Substitutions in a nanobody designed against a DUF3892 domain protein

The target was a DUF3892 domain-containing protein from an Opitutae bacterium, and the sequence used may represent a single domain of it.

Target sequence: MVRKINNEYYLNRAEAVSYILQAYHAKWCFARWSRDEVAFSYEDKGGERKRFLVPAYKTKSSKNVRVRKFDLDHFFSNED

The site lay mainly on the target's strands, where the aromatic W28 and F30 accompanied charged residues such as R32, E43, R49 and R51, with R13 contributed by a helix. The binder was a nanobody of 120 residues, which met this surface with its three CDR loops and part of its framework.

Starting nanobody: EVQLVESGGGLVQAGGSLRLSCAASGFTFSDNIMTWYRQAPGKEREWVAAIDDEGNTNYADSVKGRFTISRDNSKNTVYLQMNSLKPEDTAVYYCNVGLYRGYRLSGDYWGQGTQVTVSS

Predicted structure:
Amino acid sequence: MVRKINNEYYLNRAEAVSYILQAYHAKWCFARWSRDEVAFSYEDKGGERKRFLVPAYKTKSSKNVRVRKFDLDHFFSNED
Amino acid sequence: EVQLVESGGGLVQAGGSLRLSCAASGFTFSDNIMTWYRQAPGKEREWVAAIDDEGNTNYADSVKGRFTISRDNSKNTVYLQMNSLKPEDTAVYYCNVGLYRGYRLSGDYWGQGTQVTVSS
Repeated sequence: MVRKINNEYYLNRAEAVSYILQAYHAKWCFARWSRDEVAFSYEDKGGERKRFLVPAYKTKSSKNVRVRKFDLDHFFSNED
Repeated sequence: EVQLVESGGGLVQAGGSLRLSCAASGFTFSDNIMTWYRQAPGKEREWVAAIDDEGNTNYADSVKGRFTISRDNSKNTVYLQMNSLKPEDTAVYYCNVGLYRGYRLSGDYWGQGTQVTVSS
């Protein structure tokens, strides 16, 4: 489930992958999830293969890591 | 030298099944995302399925529920199990890998393809 904290949306692995597929029209997308950083590998709608990194955020109540929607949107705004 | 060799294509009746294989060499297979594409006559190449190094999978909507991608890292082989085949699945099927140095794509490699023909 997407979490909103201080007006920021935080996504788990499944939510982040789904978001990239749907909002940015990636043909496929995978994430390598770790405590310090998350790497995404995807193929854009034009067929180009790309990989990028975003910061990882820990939740208070679990060892589960999330990524900020903002960091995904920021990467994609610079892709052109 | 990177090599990808597809096999398992053939002629099959609608509703039938085929299993494609792609034997890989020349790179660390277990560390890389493997993909299947297909190209029908007169159409652009289309993505079919992908599997990452952890076994997570993605499928094109047109094949979800009918096709299954899998891998066997001990044999450096990726598979595509195709069930409930339809005439519109007729295409040359290609195995693919993109290799990275850091976050930059350093090579994009394709097999020669295997023909799948589905008759009505």

Residues are numbered sequentially along each chain, without an antibody numbering scheme. All structures and binding effects here were model predictions, and none was an experimental finding. Each candidate carried one substitution and was compared with the reference, meaning the best design up to that point.

1. With Y100->L present in CDR3, the binder's predicted hold on the target loosened. Y100 had rested against the target's R51, whereas the leucine candidate could not be placed on the target with confidence. An aromatic ring can lie against an arginine's flat, charged end in a way that leucine cannot, which may explain the loss. The starting design remained the reference.

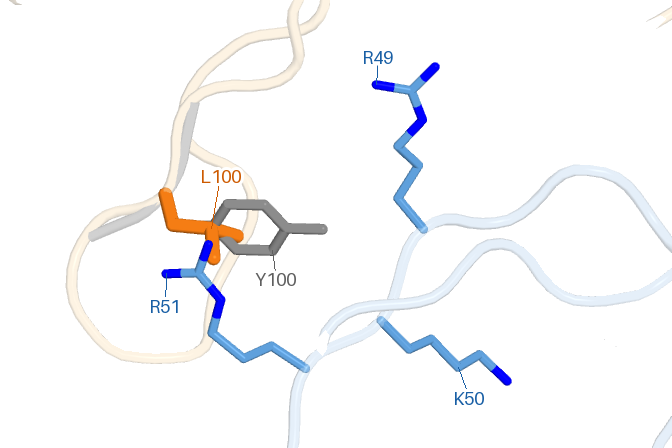
Y100->L is laid onto the earlier design's pose, with the old side chain in gray, the new one in orange and the target's R49, K50 and R51 in blue. The close-ups each come from a single predicted structure, whose polar contacts are dashed; the text goes by what most predictions agree on, which may be fewer bonds.

2. The complex carrying I33->D in CDR1 was predicted to be less tightly bound than the reference. I33 had sat against the target's W28 and F30, and with aspartate no reliable binding arrangement emerged. Burying a carboxylate against aromatic rings costs it its water without supplying a partner charge, a plausible source of the penalty. I33 was kept.

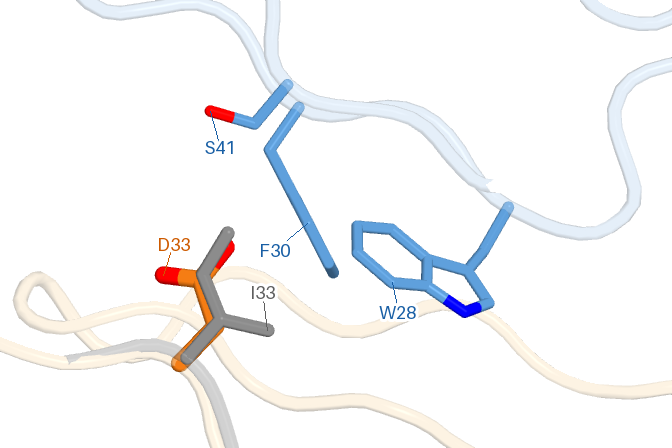
I33->D is laid onto the earlier design's pose beside the target's W28, F30 and S41.

3. For I33->L, computed binding was down against the reference. Leucine is as large and as hydrophobic as isoleucine, yet the fit against the target's W28 and F30 gave way to an uncertain placement. This suggested that shape mattered as well as hydrophobicity, since isoleucine branches one carbon closer to the backbone. The substitution was dropped.

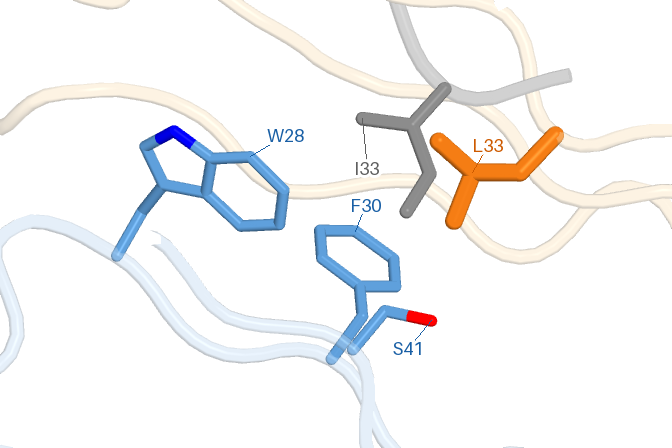
I33->L is shown with the target's W28, F30 and S41.

4. The takeaway for D53->N in CDR2 was that predicted binding deteriorated. D53 had formed a salt bridge with the target's R32, and the asparagine candidate had no dependable docked position. Asparagine keeps roughly the same shape but is neutral, so the missing negative charge was the likely cause. The aspartate stayed.

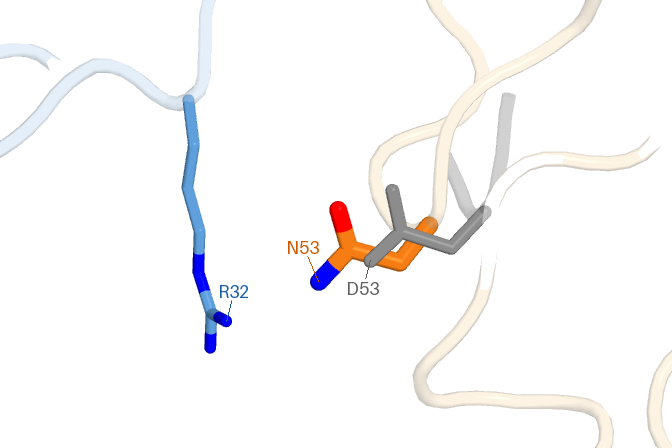
D53->N is shown with the target's R32.

5. When Y100->N was made, the binder was expected to bind the target worse. The tyrosine's contact with the target's R51 was again replaced by an uncertain pose. With both a nonpolar and a polar replacement faring poorly, the broad aromatic ring seemed to be what this CDR3 position needed. Y100 was retained.

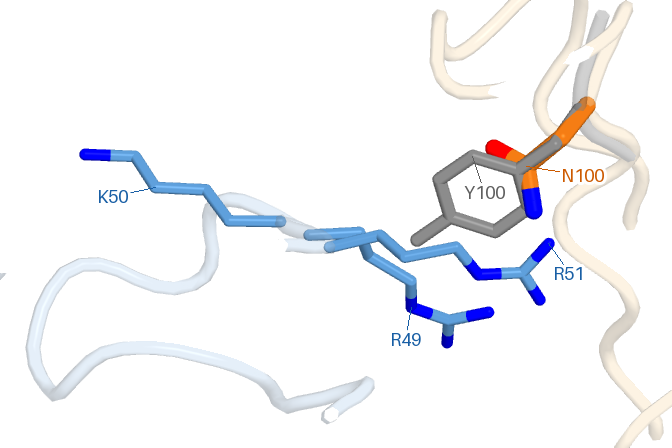
Y100->N is laid onto the earlier design's pose near the target's R49, K50 and R51.

6. After G98->P in CDR3, the binder was predicted to bind about as before. Glycine had only grazed the target's R49, and proline did the same. Proline restricts the backbone considerably, so the loop apparently tolerated a compact, rigid residue here without profiting from it. The reference did not change.

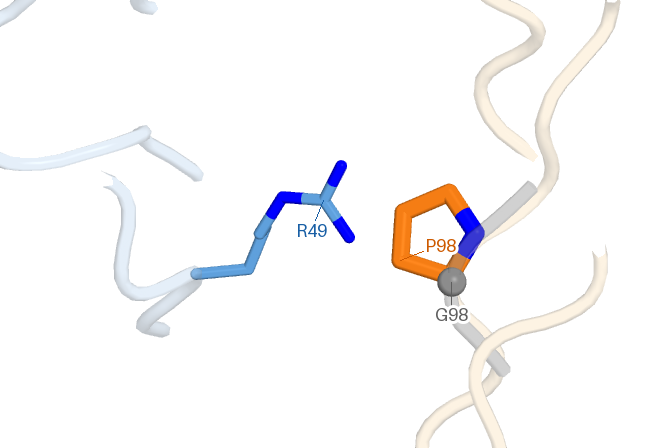
G98->P is shown with the target's R49.

7. With I33->T in place, the modelled grip on the target weakened. Threonine branches where isoleucine does, but it is smaller and carries a hydroxyl, and no trustworthy pose replaced the old contact with the target's W28 and F30. Together, the aspartate, leucine and threonine results implied that this CDR1 position needed both the nonpolar bulk and the shape of isoleucine, which was kept.

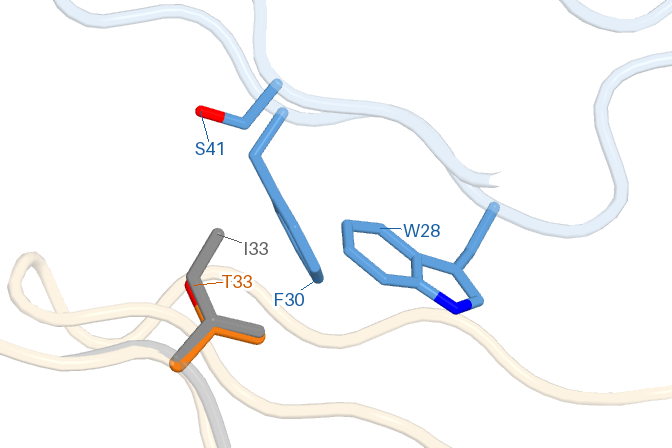
I33->T is laid onto the earlier design's pose next to the target's W28, F30 and S41.

8. The N96->Y variant, altered at the base of CDR3, formed a complex predicted to be weaker than the reference. N96 had made a hydrogen bond to the target's R49, while the tyrosine candidate's position on the target was left unresolved. The large ring may have crowded the space around that arginine. It was not carried forward.

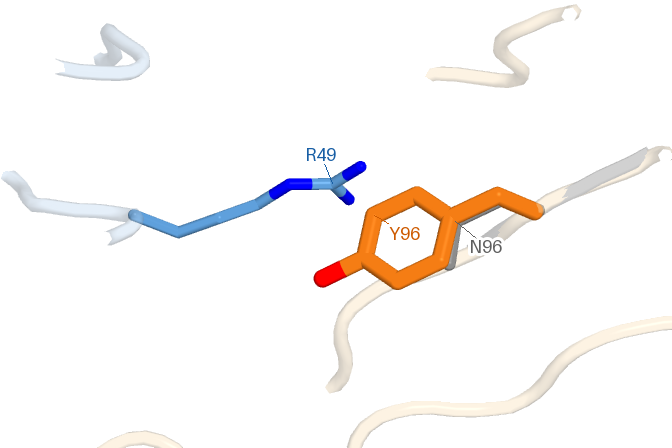
N96->Y is laid onto the earlier design's pose alongside the target's R49.

9. D53->E left computed binding about level with the reference. The salt bridge from this CDR2 position to the target's R32 disappeared, and glutamate made no lasting contact with the target. Because neutral asparagine had done worse, a negative charge near this basic patch may have mattered more than the exact pairing. With no gain, D53 stayed.

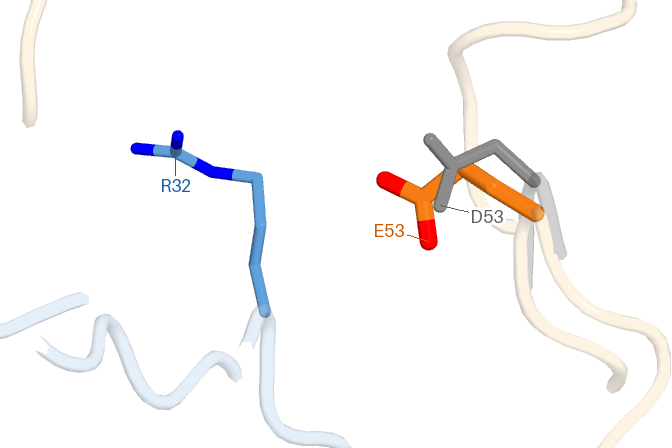
D53->E is shown with the target's R32.

10. The result for L105->F in CDR3 was that predicted binding held steady. Leucine and phenylalanine each made only glancing contact with the target's R49. An aromatic ring can help beside an arginine, but this one presumably did not sit closely enough to do so. The reference kept L105.

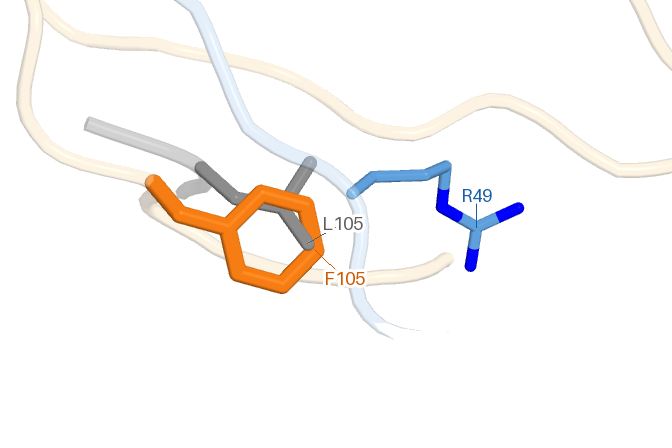
L105->F is shown with the target's R49.

11. When D52->N was introduced in CDR2, the binder was expected to bind about equally well. Both side chains leaned on the target's F30. Unlike its neighbor at position 53, this residue seemed to contribute through its size and fit, with the charge dispensable. The starting design was still the reference.

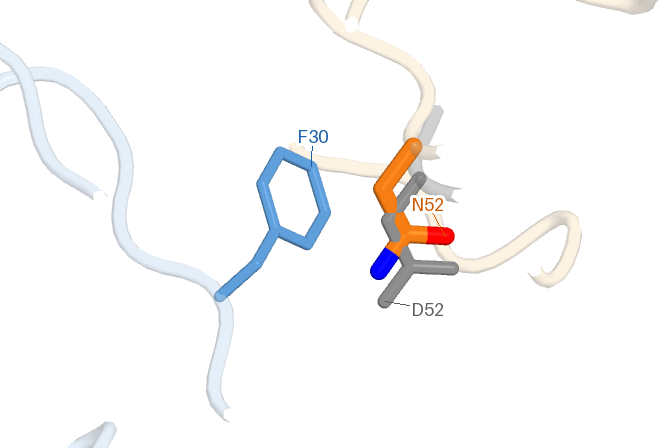
D52->N is shown with the target's F30.

12. After Y103->I in CDR3, the binder was predicted to bind more tightly. Tyrosine had contacted the target's R51 and L53, and isoleucine kept those contacts while also reaching F52 between them. Elsewhere, the binder's Y100 came to rest against the target's R49. The compact hydrophobic side chain probably settled closer to this strand than the ring could, letting the loop adjust. This candidate became the reference.

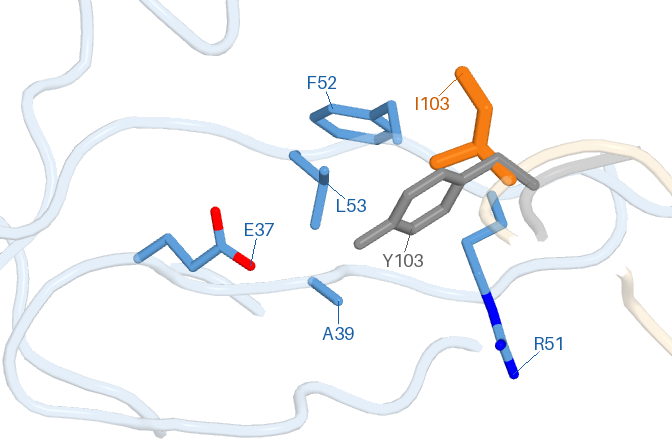
Y103->I is shown with the target's E37, A39, R51, F52 and L53.

13. With D52->E added, the binder's predicted hold slackened. Glutamate still touched the target's F30 and gained a salt bridge to R13, but the binder's I103 lost its contact with the target's F52. The longer CDR2 side chain may have shifted the binder at the expense of CDR3, which would fit the tolerance of the shorter asparagine. A new salt bridge did not guarantee a better interface, and D52 was kept.

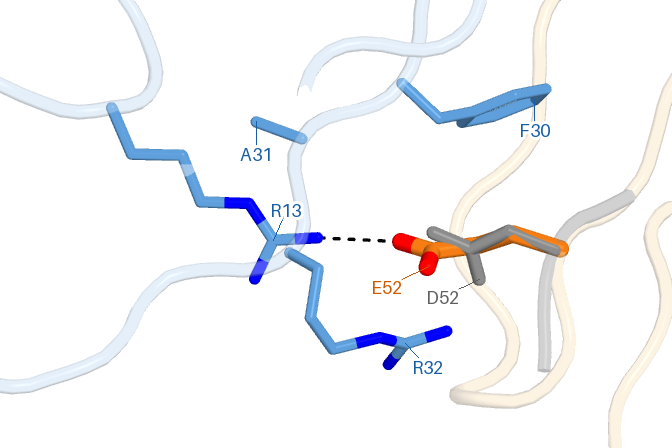
D52->E is shown with the target's R13, F30, A31 and R32.

14. The complex with V97->I in CDR3 was computed to be less tightly bound than the reference. Either residue merely brushed the target's R49. The contact changes lay elsewhere: the binder's T35 met the target's W28, while Y100 came away from the target's R49. The extra carbon may have disturbed how the loop sat, although the contacts did not settle the cause. V97 remained.

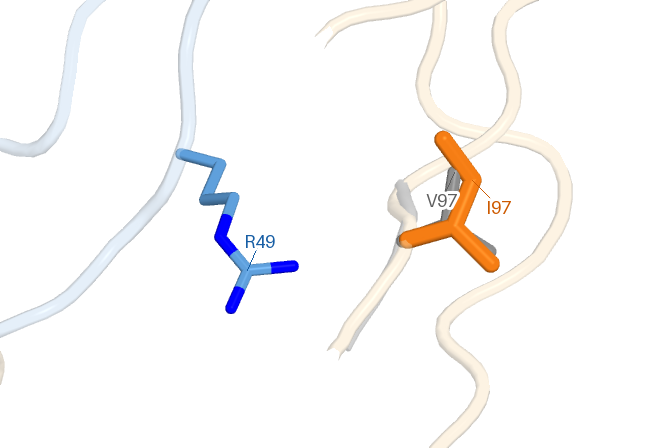
V97->I is shown with the target's R49.

15. For N58->R in CDR2, predicted binding was up relative to the reference. Asparagine had lain against the target's W28 and F30 and hydrogen-bonded to the backbone of C29. Arginine gave up that bond and kept the aromatic contacts. Its long chain and flat, positive end suit aromatic faces, so better stacking or cation-pi attraction may have outweighed the loss. The new reference carried both Y103->I and N58->R.

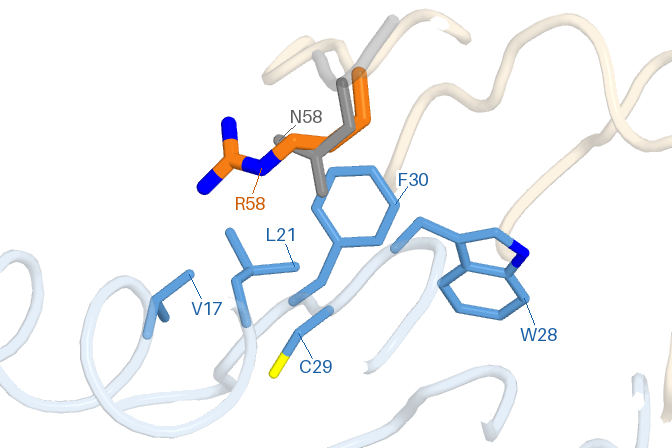
N58->R is shown with the target's V17, L21, W28, C29 and F30.

16. The verdict on N96->G in CDR3 was that modelled binding improved. Glycine lost the hydrogen bond to the target's R49 and scarcely reached that residue, and the binder's Y100 also lost contact with it. In exchange, the binder's T35 hydrogen-bonded to R49 and touched the target's W28, while the binder's D108 formed a salt bridge with R49. Removing the side chain apparently gave the arginine room to find better partners, consistent with the poor result for bulky tyrosine here. This candidate became the reference, with all three substitutions.

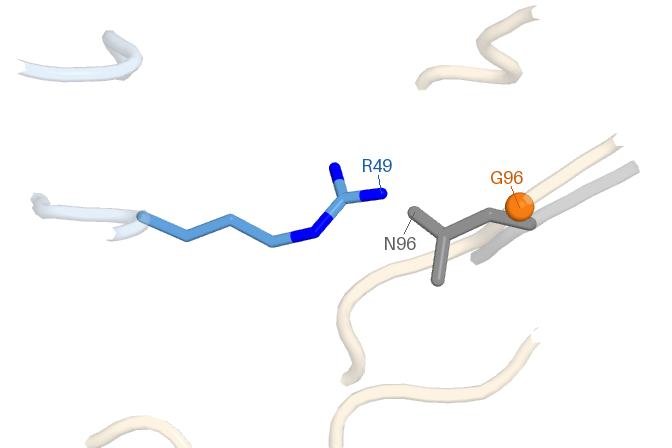
N96->G is shown with the target's R49.

17. When V97->I was made in this updated reference, the binder was expected to bind far worse. Valine had been only at the fringe of the target's R49, yet the isoleucine candidate yielded no credible bound arrangement. The substitution had now been unfavorable in two backgrounds, suggesting that V97 helped support the shape of CDR3 and had little room to grow. Valine was retained.

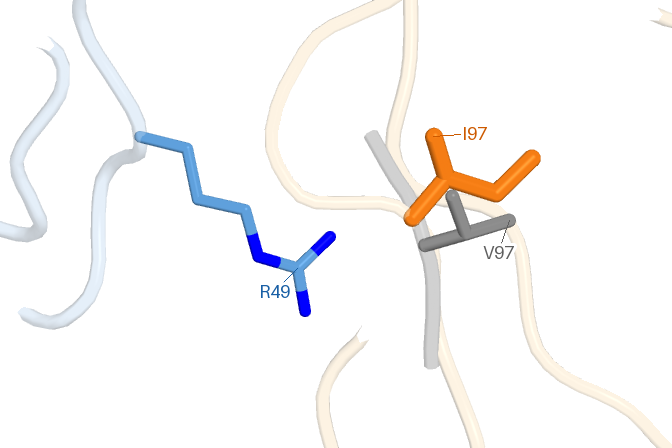
V97->I, made alongside G96, is shown with the target's R49.

18. After G98->Y in CDR3, predicted binding was far looser. Glycine had hardly met the target's R49, and with tyrosine the binder could not be positioned reliably. Since proline had been tolerated in the starting design, bulk was a likelier problem than lost flexibility, though the different backgrounds left this uncertain. The reference stood.

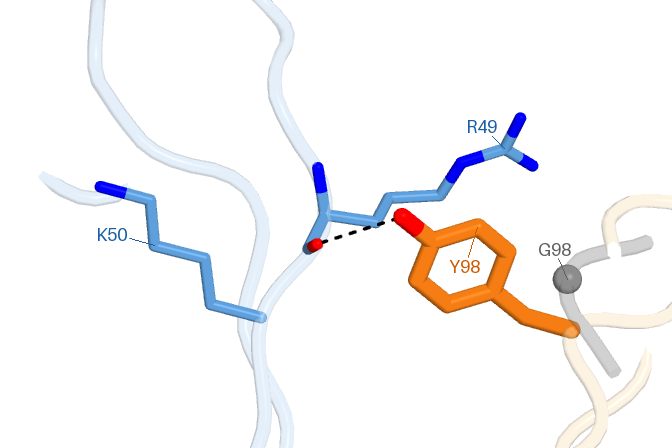
G98->Y is shown with the target's R49 and K50.

The best design overall was that of candidate 16, combining N58->R, N96->G and Y103->I. It was predicted to bind far better than the starting nanobody, and its interface was modelled with confidence.

Final nanobody: EVQLVESGGGLVQAGGSLRLSCAASGFTFSDNIMTWYRQAPGKEREWVAAIDDEGNTRYADSVKGRFTISRDNSKNTVYLQMNSLKPEDTAVYYCGVGLYRGIRLSGDYWGQGTQVTVSS

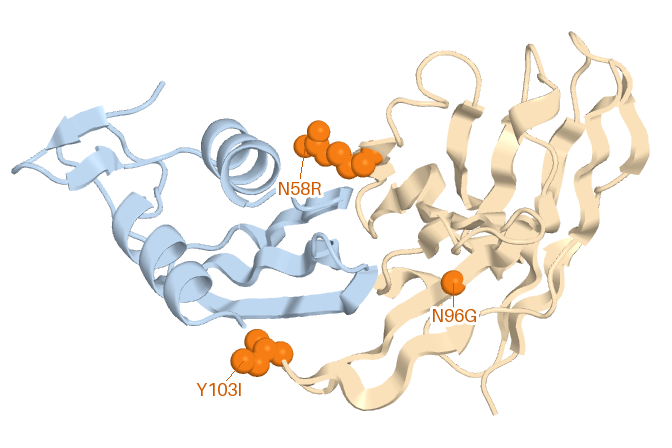
The whole final complex is shown with the target in pale blue, the binder in pale orange and the side chains that differ from the start as orange spheres.

On the target's W28 and F30, the predictions favored close-fitting cover from the binder: isoleucine at 33, a short aspartate or asparagine at 52, and arginine at 58, which also reached the target's L21 in the final model. The binder's W47, A50 and N56 completed this patch, though they were never varied. A negative charge was favored at binder position 53, near the target's R32, and the untested E54 paired with the target's R13.

Around the target's R49, the predictions favored open space at binder position 96, with T35, Y37 and D108 supplying polar partners and L105 lying alongside. Further along that strand, they favored an aromatic ring at binder position 100, against the target's K50 and R51, and a compact hydrophobic side chain at 103, against R51, F52 and L53. They argued against reshaping I33, neutralizing D53, lengthening D52, removing the ring of Y100, enlarging V97, or placing a bulky ring at 96 or 98.